Edits to a minibinder against a Clostridium DUF3990 protein

The target is a DUF3990 domain-containing protein from Clostridium.

Target sequence: MMEEKISFIGHHGTLYVNSKKIKREGFEESKSGWLGKGIYFFEDDKELARMWANYKKGTYQSKIDVIECNISLEQEKILDIVDPKSVHSKMINEFRENFLKVTLKENKIIKTEDTTLDGKILDMICNRKGYSLVRNSTHTLTESDRKLGIKFSNLKNGIELCVKDKNIIDII

Starting binder sequence: MKLSDKEKKKYLRVIVREVMEEKGSKNIEEEDVDIQADLILQALKDGLGKNPEFRKFIMSQIAKAKKKVEQ

Here is the predicted structure of the unmutated complex.
């Protein structure tokens, strides 16, 4: 029996000193973000990874690097929510709506400062249902966006991969 | 009220099931009820649980569910 795996090219932008450590020792540190806790990549987009890394370094004189990786896993371990009408997207949105309805019972208005809800939902679902990768699209601000003070766009320009299991990552 | 996490989850499962039923959800899976209750329990400990109004509201809903179950 042959097991079929799906492969993605991922680009990880980071500080050069971090890149040297990752290339020597592998990915060790997960980050929390909009797709939950994991190791984040831009799907097959070196330039977007570079722009993100430059933004995160700010005005420091540090060099950045973009690490190219192959990410390979079985299709059933992929939580792909790029298409909002997919089974996966509908499931995630149902969990989110149920959470919100519980918190809004009796028509109470509870203001919150917590912006981590979506990531926590994705982390719980990945853990309980056995997903190793979350895949979604978004707009990452470009250098042009930032120079003009643009804070957001509804026009998606990239796909991000959040890897929950570092063992599926191969540095090329 | 000093309920353990396990006791809180018991009553959160009741609340979650009621919400799912009120929405007209069909084929409610017990695994999904369990996951949903854990999400709310996690929120009480982290993030939203730092908001006193959120904590007070959820704990009041747990107390109502507890009273309902015990009758």
């Amino acid at each position: 029996m042959m097991e079929e795996k799906i492969s993605f090219i991922g680009h990880h932008g980071t500080l050069y000193v971090n890149s040297k450590k990752i290339k020597r020792e592998g990915f060790e540190e997960s980050k929390s973000g909009w797709l939950g806790k994991g190791i984040y990549f831009f799907e097959d987009d070196k330039e977007l990874a570079r722009m993100w890394a430059n933004y995160k370094k700010g005005t420091y004189q540090s060099k950045i690097d973009v690490i190219e990786c192959n990410i390979s896993l079985e299709q059933e371990k992929i939580l792909d929510i790029v298409d909002p009408k997919s089974v996966h997207s509908k499931m995630i949105n149902e969990f989110r709506e149920n959470f919100l309805k519980v918190t809004l019972k009796e028509n109470k208005i509870i203001k919150t400062e917590d912006t981590t809800l979506d990531g926590k939902i994705l982390d719980m679902i990945c853990n309980r249902k056995g997903y190793s990768l979350v895949r979604n699209s978004t707009h990452t601000l470009t250098e042009s966006d930032r120079k003009l003070g643009i804070k957001f766009s509804n026009l998606k320009n990239g796909i991000e991969l959040c890897v929950k299991d570092k063992n599926i990552i191969d540095i090329i | 009220m000093k309920l353990s996490d396990k006791e809180k989850k018991k009553y959160l499962r009741v609340i979650v099931r009621e919400v799912m039923e009120e929405k007209g959800s069909k084929n409610i899976e017990e695994e999904d009820v369990d996951i949903q209750a854990d999400l709310i329990l996690q929120a009480l400990k982290d993030g939203l649980g730092k908001n006193p109004e959120f904590r007070k509201f959820i704990m009041s809903q747990i107390a109502k569910a507890k009273k309902k179950v015990e009758q």

Every structure and binding outcome here comes from prediction, and none is measured.

The first mutant adds V19L and D38I to the starting design, the initial template. Binder Val19 rests against target Lys101 and Val102, while Asp38 touches target Met124 and forms a salt bridge with Arg128. Predicted binding is much weaker, and the template stays. The mutant cannot be placed reliably, but isoleucine cannot pair with arginine, and the larger leucine may crowd its site.

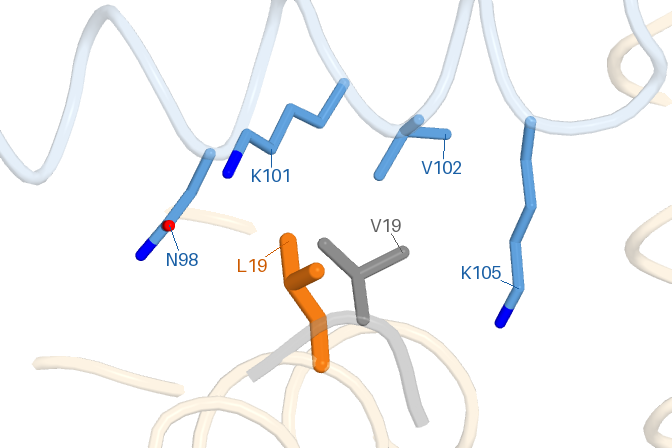
Binder edit V19L, with the old side chain gray, the new one orange, and target Asn98, Lys101, Val102 and Lys105 blue. Dashes in these pictures mark polar contacts in a single prediction; the description keeps to bonds found in a majority of the models.

D38E lengthens the binder acid paired with target Arg128, and K64L replaces a lysine paired with target Glu106. The calculation strongly disfavors this mutant. Binder Glu38 keeps only the contact with target Met124, and Leu64 hardly reaches Glu106. Binder Glu31 also loses its bridge to target Lys129, so reduced charge pairing is a likely cause.

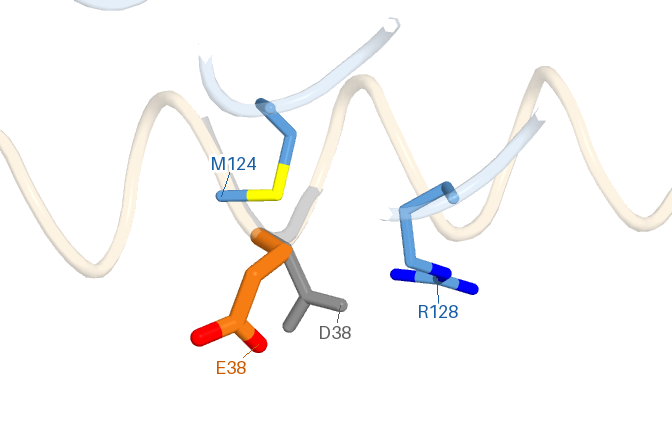
D38E beside target Met124 and Arg128.

Next come L39A and I58L. Leu39, on the binder's second helix, lies against target Ile121 and Met124, and Ile58, on the third, just grazes target Val102. Predicted affinity falls sharply. No dependable complex emerges, though alanine plausibly leaves a gap in the hydrophobic interface.

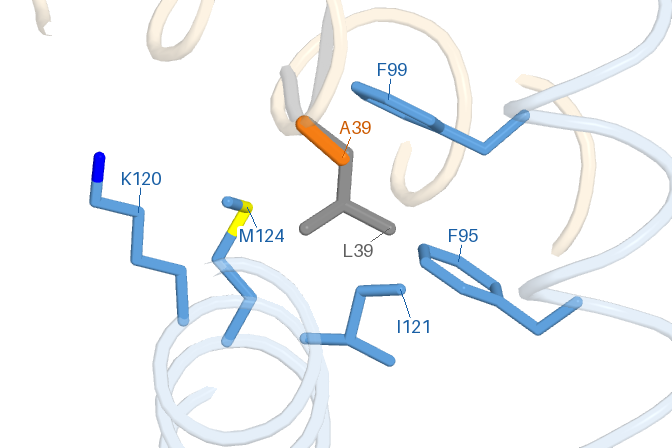
L39A among target Phe95, Phe99, Ile121 and Met124.

K23R is paired with I58M. Binder Lys23 hydrogen-bonds to target Asn98 and leans on Lys101, while Ile58 has only its marginal contact with target Val102. Predicted binding is stronger, and this mutant becomes the template. Arg23 keeps the lysine's partners, adds a salt bridge to target Glu94 and touches Glu97. Met58 now packs against target Val102, although binder Val19 slips off target Lys101. Methionine's longer nonpolar reach may help, as may the added charge pair, but their shares are unresolved.

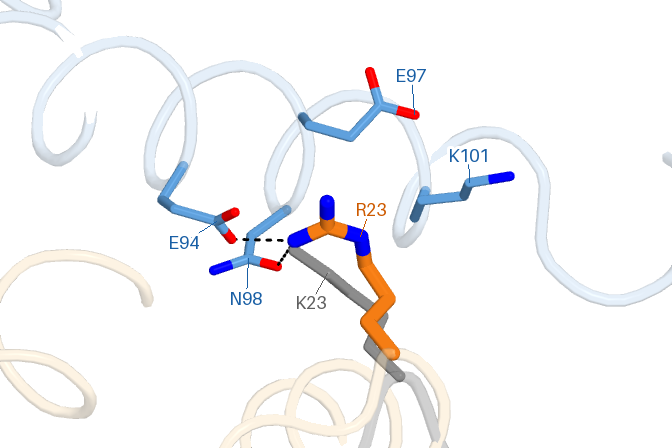
K23R with target Glu94, Glu97, Asn98 and Lys101.

D32S and F54T shorten two binder side chains. Asp32 sits against target Phe95 and pairs with Lys129, and Phe54 covers target Thr103. The edits are expected to reduce affinity greatly and are dropped. The binding geometry is uncertain, leaving the loss of a charge and of aromatic bulk as possible explanations.

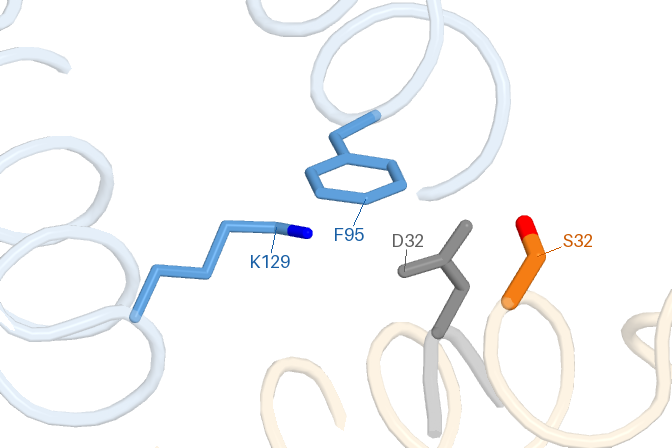
D32S next to target Phe95 and Lys129.

R23N replaces the binder arginine that meets target Glu94, Glu97, Asn98 and Lys101, and G24P alters a loop glycine with no lasting target contact. Predicted binding is about unchanged, so the template is retained. Asn23 only brushes target Glu94 and Pro24 finds no steady partner, while binder Val19 gains packing against target Asn98 and Lys101. Either the arginine's contacts are worth little, or that packing and a stiffer loop compensate.

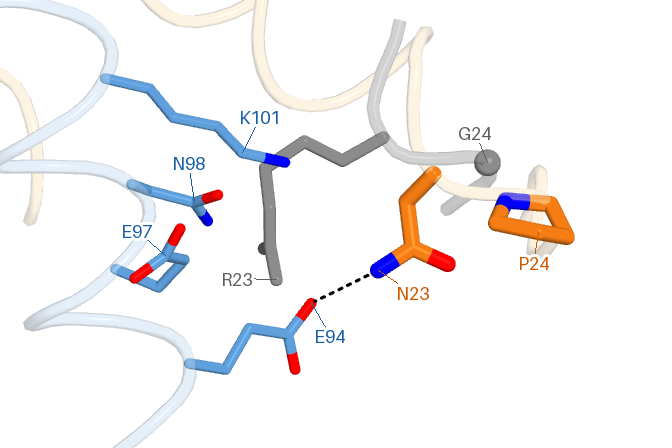
R23N and G24P near target Glu94, Glu97, Asn98 and Lys101.

The next mutant carries M20I and Q42S. Binder Met20 lies at the limit of contact with target Asn98, as does Gln42 with target Lys120 and Met124. The calculation disfavors the pair. Ile20 still skims target Asn98, Ser42 skims only Met124, and the bridge from binder Glu31 to target Lys129 disappears. The small local changes do not readily explain the result.

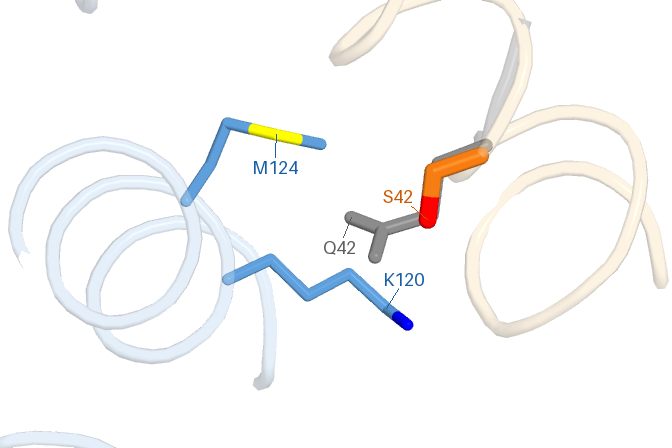
Q42S opposite target Lys120 and Met124.

I40V trims a binder side chain lying on target Phe99 and Val102, and F57Y adds a hydroxyl to a ring touching target Thr103, Lys105, Lys108 and Ile110. The calculation favors this mutant, which becomes the template. Val40 keeps both partners. Tyr57 lies along target Thr103, Leu104 and Lys105 and hydrogen-bonds to the Leu104 backbone. Loops often leave backbone groups available, so this bond may anchor the ring, though the valine could also contribute.

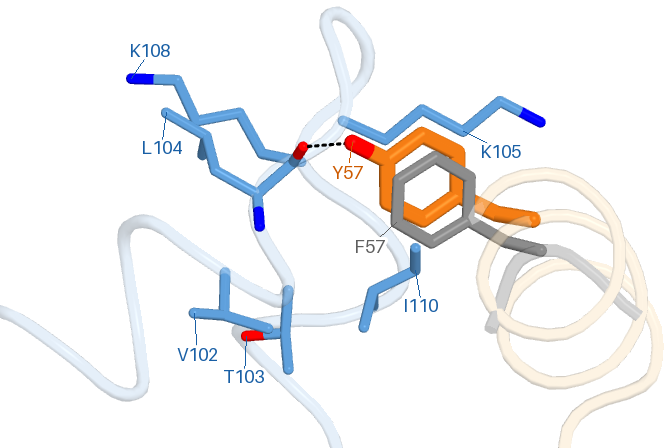
F57Y with target Thr103, Leu104, Lys105, Lys108 and Ile110.

Q42A and M58L follow. Binder Gln42 lightly touches target Lys120 and Met124, and Met58 now rests on target Val102 and Thr103. Predicted binding is weaker. Ala42 has no stable contact and Leu58 scarcely reaches target Val102, although binder Tyr57 gains a hydrogen bond to the target Lys105 backbone. Branched leucine, like the original isoleucine, seems to lack methionine's reach, but shortening Gln42 has now accompanied a setback twice and may matter too.

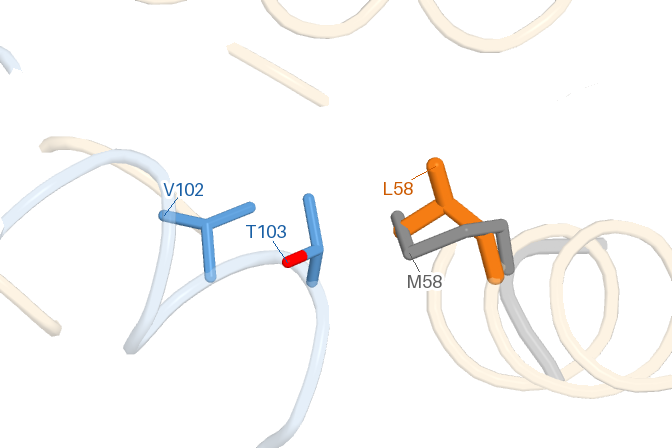
M58L beside target Val102 and Thr103.

I35L is combined with the reversion V40I. Binder Ile35 contacts target Phe95, Arg128 and Lys129, and Val40 contacts target Phe99 and Val102. A large loss of affinity is predicted. Leu35 trades target Lys129 for Met124 and Ile125, Ile40 keeps the same partners, and binder Gln36 and Leu39 gain contact with target Phe99. The changed shapes may seat the second helix less well, but the contacts alone do not account for so large a drop.

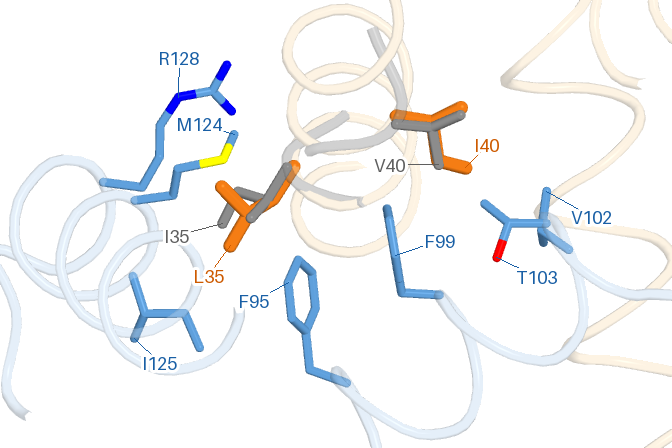
I35L and V40I among target Phe95, Phe99, Val102, Met124, Ile125 and Arg128.

R23H and L39W introduce rings. Binder Arg23 engages target Glu94, Glu97 and Asn98, and Leu39 fits against target Ile121 and Met124. This mutant is heavily disfavored by the calculation. His23 switches to a hydrogen bond with target Lys101. Trp39 keeps the leucine's partners and spreads onto target Phe95, Arg96, Phe99 and Leu117. Since the arginine was replaced earlier without penalty, an oversized tryptophan is a reasonable suspect, though it is not tested alone. More contact need not mean a better fit.

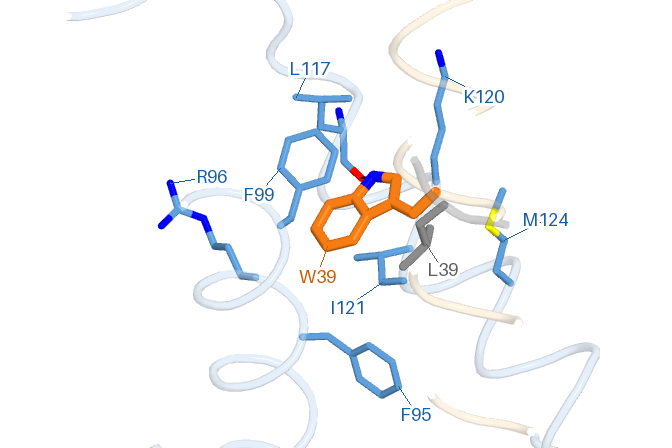
L39W surrounded by target Phe95, Arg96, Phe99, Leu117, Ile121 and Met124.

E31P and D32N replace the two binder acids paired with target Lys129, of which Asp32 also touches target Phe95. Computed binding is far weaker. Pro31 makes no persistent contact, while Asn32 stays on target Phe95 and hydrogen-bonds to Lys129. A neutral amide probably substitutes poorly for the charge pairs, and proline may also alter the start of the helix.

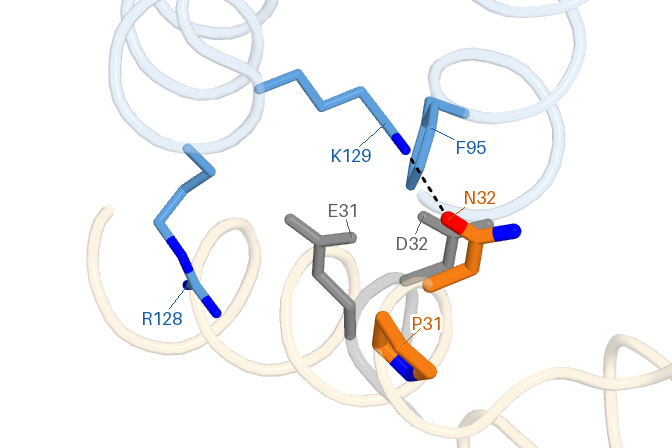
E31P and D32N near target Phe95, Arg128 and Lys129.

V19Y and Q36Y are made together. Binder Val19 meets target Lys101 and Val102, while Gln36 lies against target Phe95 and Asn98 and hydrogen-bonds to the Phe95 backbone. The pair is expected to reduce affinity severely. The modelled arrangement is too uncertain to interpret, but two bulky rings may not fit so close to the target helix.

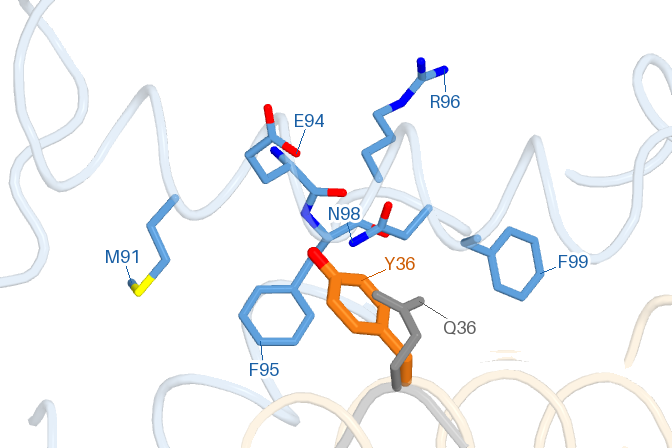
Q36Y, overlaid on the earlier design's pose, with target Met91, Glu94, Phe95, Asn98 and Phe99.

In the mutant with D38W and M58T, the residues replaced are binder Asp38, which touches target Met124 and pairs with Arg128, and Met58, which covers target Val102 and Thr103. Predicted binding weakens greatly. Trp38 retains only target Met124, and Thr58 merely grazes Thr103. Both binder salt bridges to target Lys129 vanish, and binder Leu39 leaves target Ile121. Every replacement of Asp38 appears in a strongly disfavored mutant, suggesting that both its charge and its length matter, although each comes with a second edit.

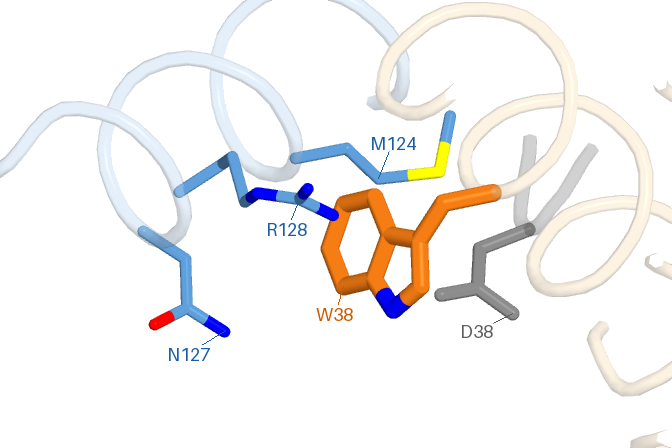
D38W beside target Met124, Asn127 and Arg128.

E31W replaces a binder acid paired with target Lys129, and G47Q adds a side chain where the binder only just meets target Lys120. The calculation strongly disfavors the mutant and gives it no trustworthy placement. The missing charge may be responsible, as may crowding at binder position 47.

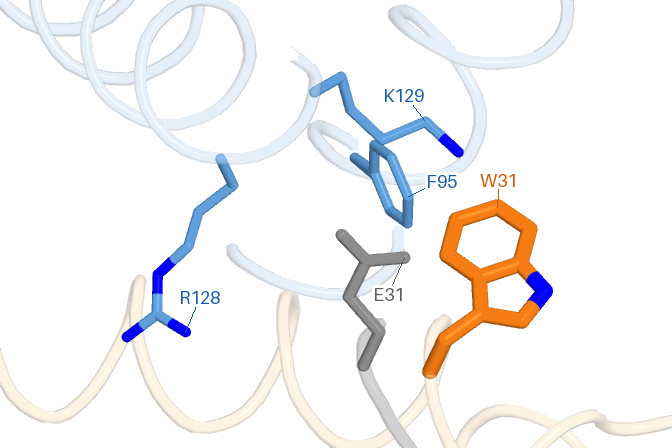
E31W with target Phe95, Arg128 and Lys129.

The best design overall is the template carrying K23R, I40V, F57Y and I58M, whose modelled interface is confident and whose predicted binding is far stronger than that of the start.

Final binder sequence: MKLSDKEKKKYLRVIVREVMEERGSKNIEEEDVDIQADLVLQALKDGLGKNPEFRKYMMSQIAKAKKKVEQ

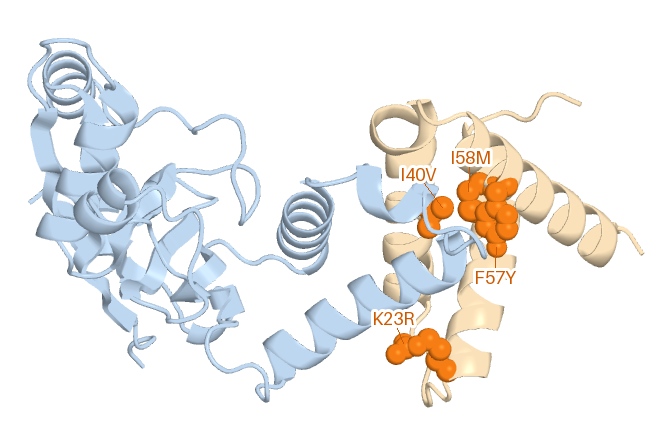
The final complex, with the target pale blue, the binder pale orange, and side chains that differ from the start as orange spheres.

The predictions favor a binder whose second helix sets acids beside moderately sized hydrophobic residues. Binder Glu31 and Asp32 pair with target Lys129, and Asp34 and Asp38 with target Arg128. Binder Ile35, Leu39 and Val40 cover the target patch of Phe95, Phe99, Val102, Ile121 and Met124, while binder Gln36 bonds to the target backbone.

On the binder's third helix, the favored set is aromatic Phe54, a Tyr57 that bonds to the backbone of target Leu104, and a flexible Met58 that reaches target Val102 and Thr103. On the first helix, small Val19 is retained, and Arg23 suits target Glu94 but appears replaceable. Because the edits come in pairs, these preferences are inferences. The calculations argue against neutralizing the acids, lengthening Asp38, shortening Gln42 or Phe54, swapping Ile35 for leucine, shrinking Leu39, or placing large rings at binder positions 19, 31, 36, 38 and 39.